Design review of a minibinder against KdsC

The target is KdsC from Bacteroidota, a 3-deoxy-D-manno-octulosonate 8-phosphate phosphatase. Its site consists of strands with backbone available for hydrogen bonding, a patch of aromatic side chains, and neighbouring helices and loops that carry both leucines and charged residues.

Target sequence, which may be one domain of the protein: MSLDYSPVKLVLSDVDGVLTDGGLYFTESGDQFKKFHVHDGMGFLLLKKAGIKTGIITSENLELVRLRAQRIQPDHLYMGVGFEEKLHTALAIARQEGISLDEVAYIGDDVNCIALLEKVGFPTCPADAVDAVKNIPGIFQTTRKGGEGAFRELADKILSF

Starting binder, 63 residues: MNLEDYELTFMRDGKELYVPIVEETKDEDGNTLLHVKIYDTSDPSEANDEDAEPKVIKKVDSQ

Structure prediction before any mutation:
């Protein structure tokens, strides 16, 4: 599609179902892991190099998410965000950056993302997002699934790669 | 599938450890099993086979 991404100043992402496949990974002893894709991490770096801010907004409150964020270095990180609070959180970030949501790209996969997806200028979802999200008018559906490079695909599209 | 495209994030005692995936298999019920090594370091360049603890990690659907 020929949508012009040049207005994008900020890219926001969920974690589970976007940067991961949404799966729970455990040992028999109950140790918990999350599985990330290295291409997504490079996507964050490429956006930063281009002067585009990044942020993570997640309902997850596990410390391992904070450790992953330390490696990929988003400009904004909000964890433990409630079901109906993603839009308010994104508005706070946009205010801090001096931009409007029309200049924001956001990728989310589930029903708790819909309020924000409906307000950003560049709504996006991974290939395996729930149908309610995929049915949002004008949403860009990546060809890659969550945890399989969906964030990187959005980053590449924004950067015209 | 290229296993090098994925990174597991794992914390022990407040520290992220290096956990490469060495093999992916299925159990008898069709569940995904990841065979990993857990190194006693967060830095792959400092990884030492004597520090590696082999483990099997099972994927469980979150939905």
């Amino acid at each position: 599609m020929s949508l012009d991404y040049s207005p994008v100043k900020l890219v926001l992402s969920d974690v589970d179902g976007v940067l991961t496949d949404g799966g729970l990974y455990f040992t028999e002893s109950g140790d918990q892991f999350k599985k990330f894709h290295v291409h997504d991490g490079m996507g964050f770096l490429l956006l930063k190099k281009a002067g585009i801010k990044t942020g993570i907004i997640t309902s997850e409150n596990l410390e391992l998410v904070r450790l992953r964020a330390q490696r990929i270095q988003p400009d904004h990180l909000y964890m433990g965000v409630g079901f109906e609070e993603k839009l308010h959180t994104a508005l706070a970030i946009a205010r801090q950056e001096g931009i409007s949501l029309d200049e924001v790209a956001y990728i989310g996969d589930d029903v708790n993302c819909i309020a924000l997806l409906e307000k950003v200028g560049f709504p996006t979802c991974p290939a395996d997002a729930v149908d309610a999200v995929k049915n949002i008018p004008g949403i860009f559906q990546t060809t890659r699934k969550g945890g399989e490079g969906a964030f990187r695909e959005l980053a590449d599209k924004i950067l015209s790669f | 599938m290229n296993l090098e495209d994925y990174e597991l994030t794992f914390m022990r005692d407040g520290k992220e450890l290096y956990v490469p995936i060495v093999e992916e298999t299925k159990d008898e019920d069709g569940n995904t099993l990841l065979h990993v090594k857990i190194y006693d370091t967060s830095d792959p360049s400092e990884a030492n086979d004597e520090d590696a603890e082999p483990k099997v990690i099972k994927k469980v659907d979150s939905q």

All structures here are generated by a model, and the effects on binding are predicted from them, not measured.

In the starting complex, the binder's first strand pairs through Glu7 and Thr9 with the backbone of target Phe36 and Lys34. Its fourth strand pairs through Lys58 and Val60 with target Phe26 and Leu24. Every mutation is in the binder, and each candidate is built on and compared with the baseline, the best design up to that point.

1. Glu4→Phe/Glu23→Lys/Ile38→Leu changes a loop residue that grazes target Val38, a second-strand residue with no lasting target contact, and a third-strand residue resting on target Phe33. The candidate is predicted to bind much worse. It cannot be placed reliably on the target, so no contacts are available to show which mutation is responsible.

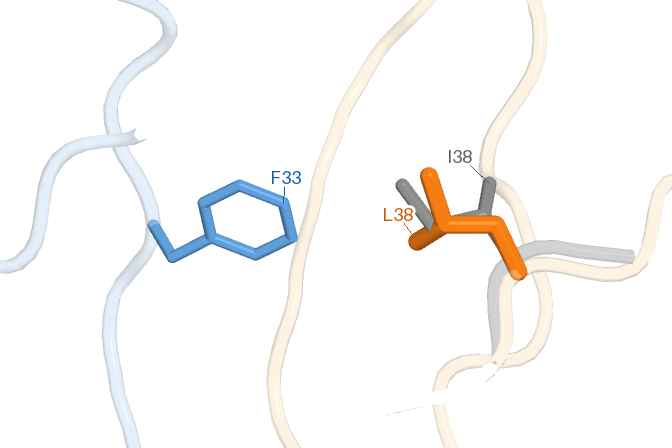
Ile38→Leu beside target Phe33, with the old side chain in gray, the new one in orange and the target in blue. In every panel, a dashed line is a polar contact in that particular model; the description keeps to bonds found in a majority of the models.

2. Ser62→Ile replaces a serine near the binder's C terminus that hydrogen-bonds to the backbone of target Gly22 and lies against target Leu24. The mutation is expected to reduce affinity. Isoleucine still meets Leu24 but has no hydroxyl for the hydrogen bond, which probably accounts for the cost on this baseline.

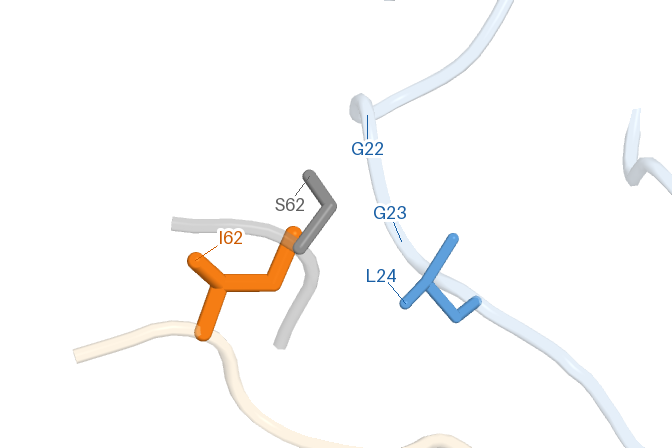
Ser62→Ile with target Gly22, Gly23 and Leu24.

3. Leu8→Trp/Glu16→Trp/Lys55→Ser alters separate parts of the interface. Leu8 lies against target Phe33 and Lys35, Glu16 touches target Leu67 and forms a salt bridge with target Arg71, and Lys55 meets target Thr27. Predicted binding is far worse, and no dependable complex emerges. Crowding by the tryptophans and removal of the acidic partner for Arg71 are both plausible causes.

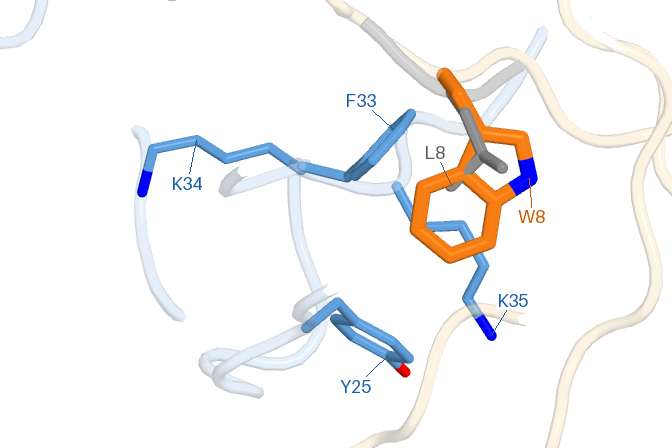
Leu8→Trp among target Tyr25, Phe33, Lys34 and Lys35.

4. Leu3→Asp puts a charge in the N-terminal loop, at a position with no persistent target contact. This is expected to reduce affinity sharply, and the binder's placement becomes uncertain. Interface contacts do not explain the result, though another acid next to binder Glu4 and Asp5 might disturb the approach to the first strand.

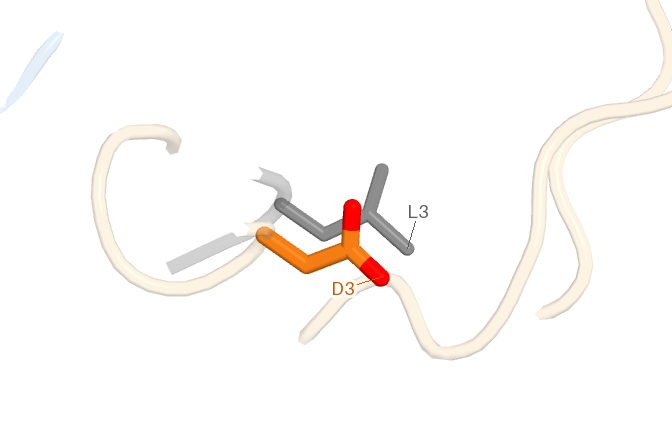
Leu3→Asp, with no target residue near enough to be drawn.

5. Lys15→Val/Ile57→Gly/Lys58→Arg affects a loop and the fourth strand. Lys15 brushes target Leu67, Ile57 sits against target Tyr25, Phe26 and Phe33, and Lys58 pairs with the backbone of Phe26. The candidate is predicted to bind far worse and has no trustworthy bound arrangement. Glycine is a reasonable suspect because it removes hydrophobic packing and loosens strands, but its effect is not isolated.

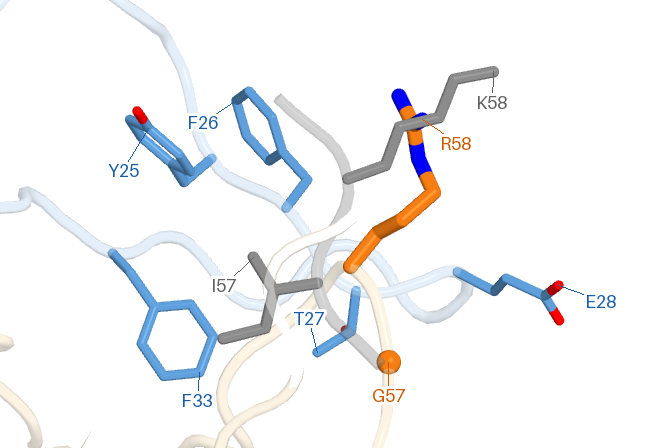
Ile57→Gly/Lys58→Arg laid onto the earlier design's pose, with target Tyr25, Phe26, Thr27, Glu28 and Phe33.

6. In Ile21→Gln/Lys55→Asn/Val56→Leu, the original Ile21 just reaches target Lys35, Lys55 leans on target Thr27, and Val56 skims target Phe26 and Thr27. Binding is predicted to be worse. Positions 21 and 55 disengage, while Leu56 stays marginal. Binder Met11 and Arg12 gain contacts, but binder Asp5, Val19 and Ile57 lose their packing with target His37, Phe33 and Phe26, respectively, suggesting an unhelpful shift across the interface.

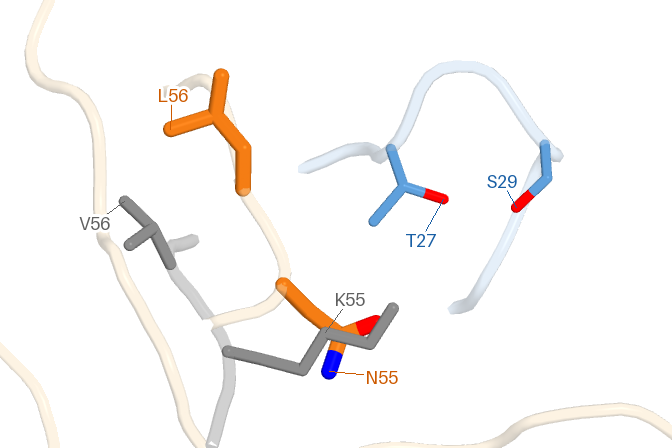
Lys55→Asn/Val56→Leu near target Thr27 and Ser29.

7. Ser42→Phe/Ile57→Val enlarges a loop serine that has no regular target partner and trims the isoleucine facing target Tyr25, Phe26 and Phe33. The pair is expected to enhance affinity and becomes the baseline. Val57 keeps those aromatic neighbours, and Phe42 now lies against target Arg71, although binder Ser62 loses its hydrogen bond to target Gly22. An aromatic ring suits arginine's flat, charged end and may supply the gain, but neither mutation is tested alone here.

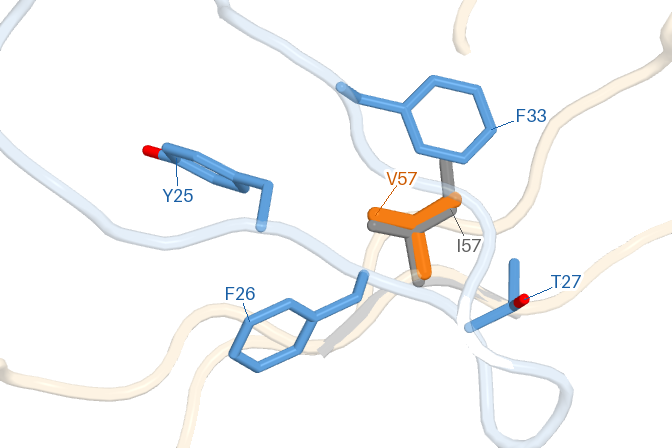
Ile57→Val against target Tyr25, Phe26, Thr27 and Phe33.

8. Thr9→Asn/Phe10→Leu/Lys15→Ala covers the end of the first strand and the following loop. Thr9 pairs with target Lys34 and touches target Phe36 and Leu64, Phe10 contacts target Asp31 and Phe33, and Lys15 grazes target Leu67. The candidate is predicted to bind worse. All these contacts persist, leaving the cause unclear; asparagine's weaker preference for strands or the missing aromatic ring could contribute.

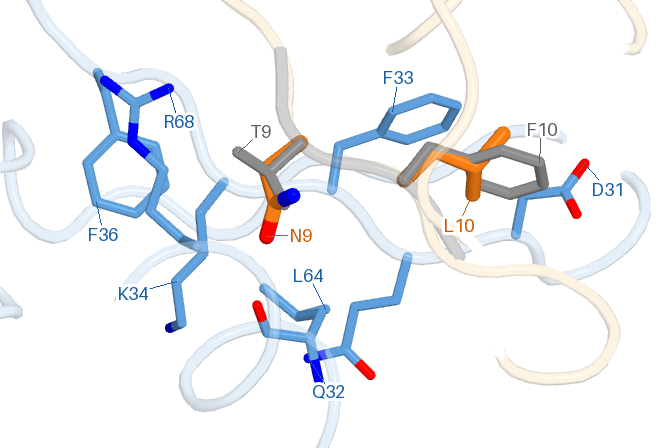
Thr9→Asn/Phe10→Leu with target Asp31, Gln32, Phe33, Lys34, Phe36, Leu64 and Arg68.

9. Glu4→Phe/Leu34→Trp/Lys58→Trp introduces aromatics where Glu4 lightly meets target Val38, third-strand Leu34 rests on target Tyr25, and Lys58 pairs with target Phe26. A large reduction in affinity is expected, and the model settles on no reliable complex. The added bulk may obstruct strand pairing. Glu4→Phe also appears in candidate 1, but has companions both times and cannot be singled out.

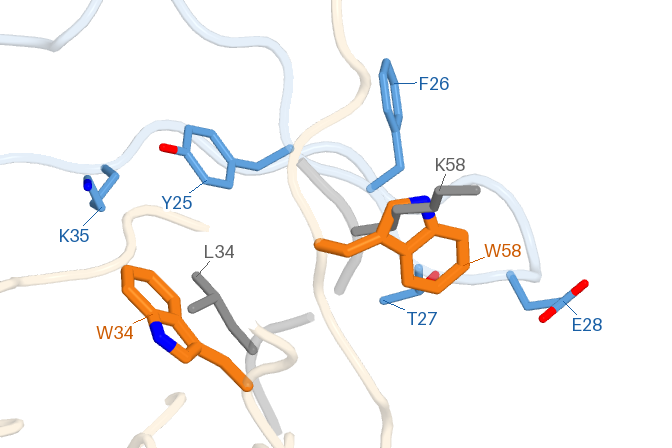
Leu34→Trp/Lys58→Trp with target Tyr25, Phe26, Thr27, Glu28 and Lys35.

10. Asp5→Gln/Leu8→Tyr/Phe42→Leu replaces the aspartate that engages target His37 and Val38, the leucine against target Phe33 and Lys35, and the ring on target Arg71. This candidate is predicted to bind much worse. Gln5 keeps both neighbours, though a backbone hydrogen bond to His37 goes. Tyr8 loses Phe33 and Leu42 leaves Arg71, losses that probably outweigh a new contact between binder Thr9 and target Leu67.

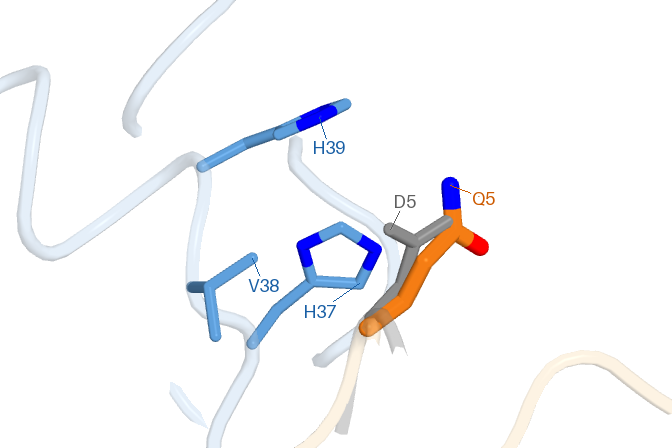
Asp5→Gln beside target His37, Val38 and His39.

11. Val57→Leu lengthens the fourth-strand side chain that faces target Tyr25, Phe26 and Phe33. It is expected to enhance affinity and is carried forward. Leucine keeps those partners and also reaches target Thr27, while binder Thr9 gains target Leu67 and binder Ile38 gains target Phe33. The longer side chain seems to seat this version of the binder more snugly.

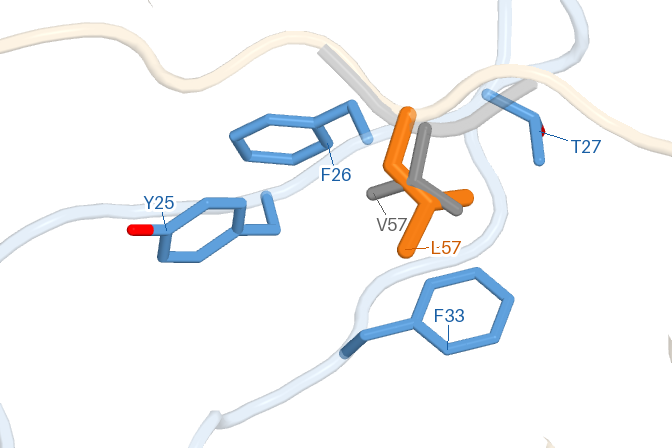
Val57→Leu with target Tyr25, Phe26, Thr27 and Phe33.

12. Asp5→Thr changes the loop residue just before the first strand, which lies against target His37 and bonds to the backbone of target Val38. The prediction is for worse binding. The backbone bond survives but the His37 contact disappears, perhaps because threonine branches close to the backbone and extends less toward the histidine ring.

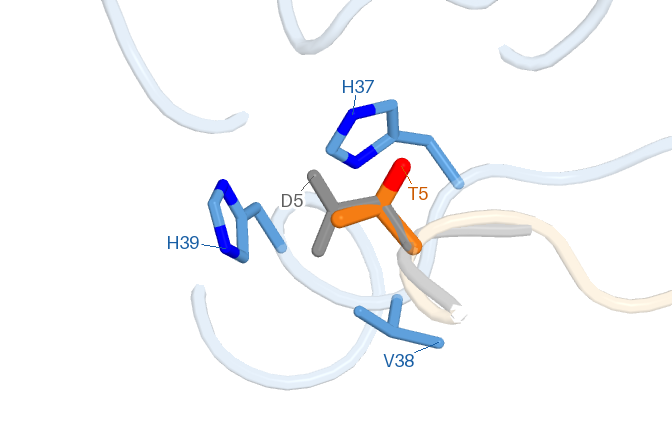
Asp5→Thr beside target His37, Val38 and His39.

13. Phe10→Met exchanges the ring against target Asp31 and Phe33 for a flexible hydrophobic chain. The exchange is expected to reduce affinity. Methionine retains both partners, but binder Thr9 loses target Leu67. A rigid, flat side chain may fit Phe33 better and help hold the adjacent strand in position.

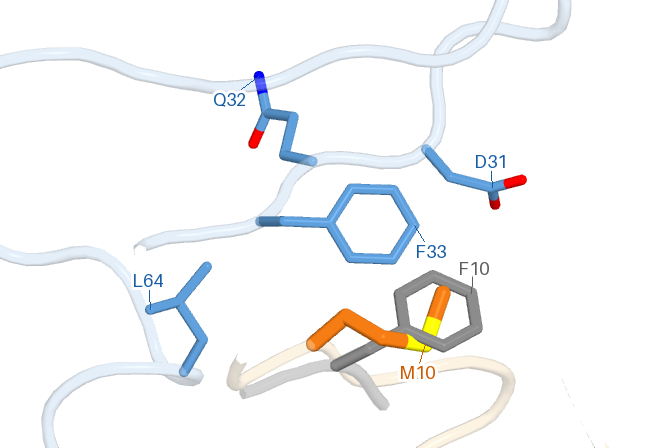
Phe10→Met with target Asp31, Gln32, Phe33 and Leu64.

14. Thr25→Asp/Glu50→Ser/Leu57→Val changes second-strand and loop positions that have no stable target contacts, and shortens the leucine touching target Tyr25, Phe26, Thr27 and Phe33. The candidate is predicted to bind worse. Val57 holds only Tyr25 and Phe33, and the contacts gained by binder Thr9 and Ile38 in candidate 11 vanish. Reversing that step is a likely contributor, though the other mutations may matter too.

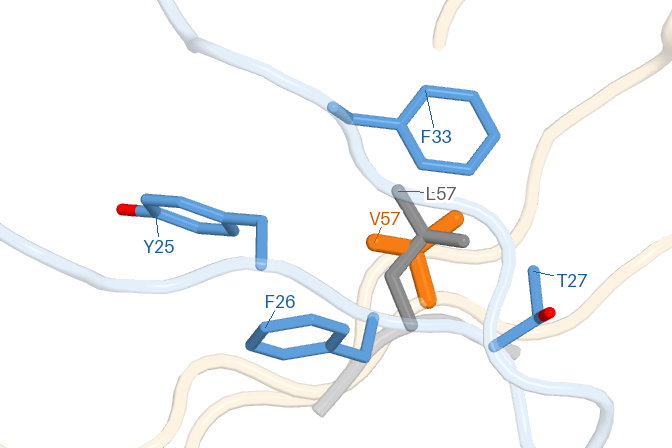
Leu57→Val facing target Tyr25, Phe26, Thr27 and Phe33.

15. Pro54→Glu/Leu57→Val/Ser62→Ile makes the same shortening at the aromatic patch, along with changes to fourth-strand Pro54 and to Ser62, neither of which consistently touches the target in this baseline. The combination is predicted to bind better, and all three mutations enter the baseline. Val57 gives up target Thr27 but keeps the aromatics, Glu54 finds no lasting partner, and Ile62 only skims target Gly22 and Leu24. These contacts do not explain the gain. Replacing proline may make the strand more regular, and unlike in candidate 2, Ser62 has no hydrogen bond to the target left to lose.

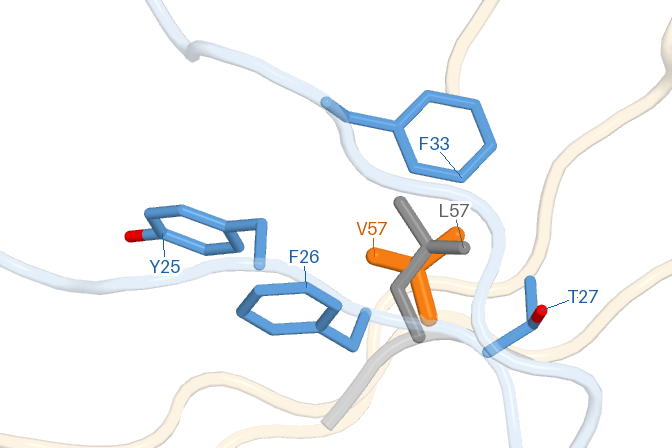
Leu57→Val alongside target Tyr25, Phe26, Thr27 and Phe33.

16. Phe10→Ser places a small polar residue where the ring meets target Asp31 and Phe33. Affinity is expected to fall steeply. Serine still touches Phe33 and hydrogen-bonds to the backbone of target Gln32, and binder Lys55 gains a hydrogen bond to target Ser29. However, the Asp31 contact goes, as does that between binder Thr9 and target Leu67. The new polar bonds apparently cannot replace the surface a phenyl ring buries.

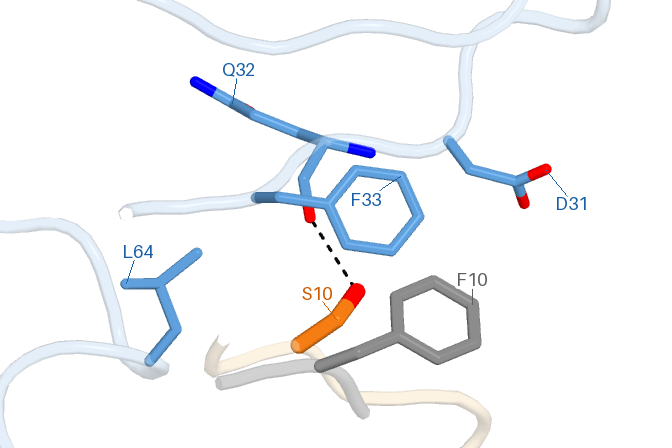
Phe10→Ser with target Asp31, Gln32, Phe33 and Leu64.

17. Leu8→Ile/Glu16→Lys/Phe42→Ala reshapes the side chain on target Phe33 and Lys35 and replaces both the glutamate and the ring that engage target Arg71. Together they are expected to reduce affinity. Ile8 keeps its partners, Ala42 disengages, and Lys16 stays on target Leu67 while bringing a positive charge close to Arg71. Binder Glu7 gains contact with Arg71, but binder Arg12 loses a salt bridge to target Asp31. Poorer complementarity around Arg71 is the likeliest explanation.

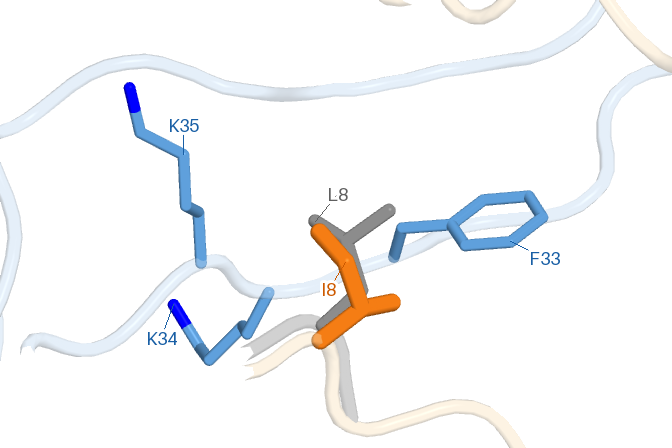
Leu8→Ile next to target Phe33, Lys34 and Lys35.

18. Thr9→Ser/Ile62→Leu removes a methyl group from the strand residue touching target Phe36, Leu64 and Leu67, and alters the tail residue that skims target Gly22 and Leu24. Predicted binding is worse. Ser9 keeps Phe36 and its backbone bond to target Lys34, but loses both leucines. Leu62 settles against Leu24 and binder Met11 reaches Leu64, while the bridge from binder Arg12 to target Asp31 breaks. The missing methyl plausibly matters, although it is not tested alone.

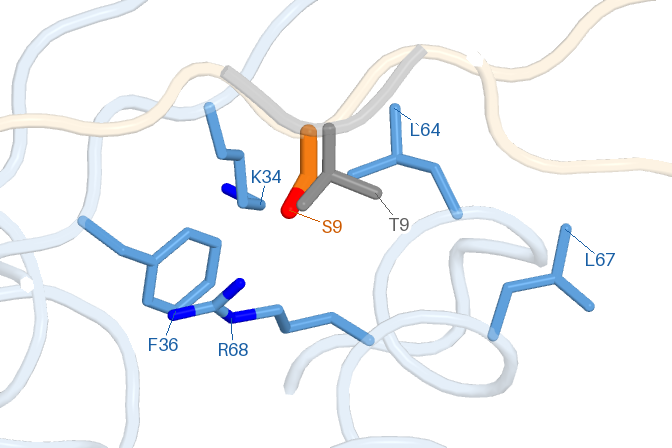
Thr9→Ser among target Lys34, Phe36, Leu64, Leu67 and Arg68.

19. Asp5→Gln substitutes a longer, neutral side chain at the residue that touches target His37 and pairs with the backbone of target Val38. Predicted affinity is essentially unchanged, and the baseline keeps aspartate. Glutamine preserves both interactions. Set beside the threonine result, this suggests that reaching His37 matters more than charge, and that the loss in candidate 10 arises mainly from its other mutations.

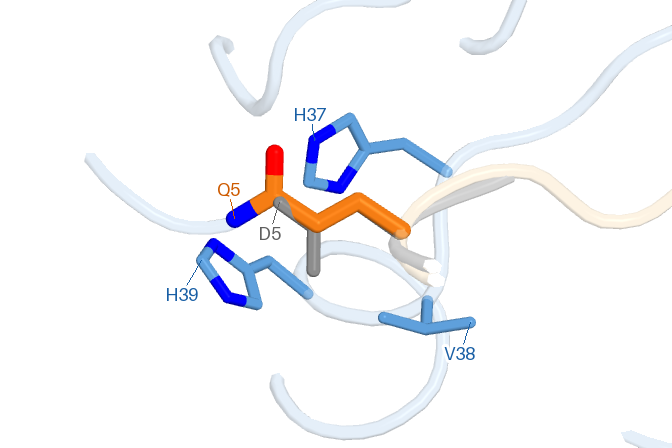
Asp5→Gln with target His37, Val38 and His39.

The best design overall is candidate 15, which differs from the start by Ser42→Phe/Pro54→Glu/Ile57→Val/Ser62→Ile. It is predicted to bind far better than the starting binder, and its interface is modelled with confidence.

Final sequence: MNLEDYELTFMRDGKELYVPIVEETKDEDGNTLLHVKIYDTFDPSEANDEDAEEKVVKKVDIQ

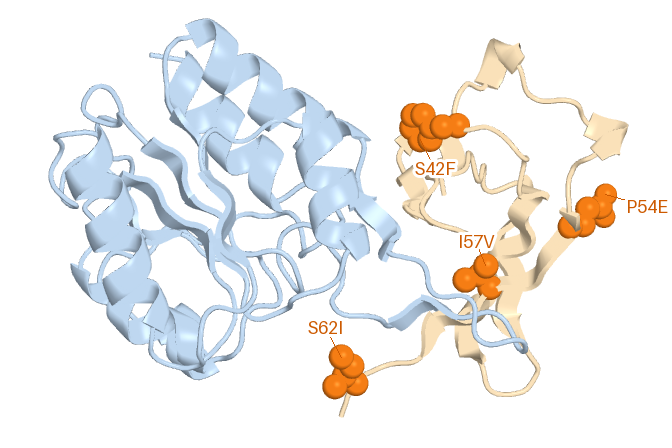
The whole final complex, with the target in pale blue, the binder in pale orange and the side chains that differ from the start as orange spheres.

For this target, the predictions favor a binder that pairs with both stretches of target backbone: binder positions 5, 7 and 9 with target Val38, Phe36 and Lys34, and positions 58 and 60 with target Phe26 and Leu24. Hydrophobic side chains at binder positions 8, 10, 19, 34, 38 and 57 cover target Tyr25 and Phe33 between them. Position 10 prefers phenylalanine to methionine and especially to serine. Position 57 suits a branched aliphatic residue: leucine beats valine in the only direct comparison, yet valine serves in the best combination. Position 5 accepts aspartate or glutamine, both of which reach target His37. Leu8 and Thr9 look worth keeping, on the evidence of combined mutations only.

Around that core, the favored design meets target Arg71 with an acid at position 16 and an aromatic ring at 42. It also forms salt bridges from binder Glu7, Arg12 and Lys59 to target Arg68, Asp31 and Asp21, and a hydrogen bond from binder Tyr6 to target Glu148, although no candidate varies those binder residues.

The predictions disfavor trading hydrophobic packing for polar bonds at position 10, threonine at 5, and aspartate at 3, even though that position makes no lasting target contact. More tentatively, because the mutations come in groups, they argue against large aromatics at 8, 34 and 58, glycine at 57, and a positive charge facing target Arg71.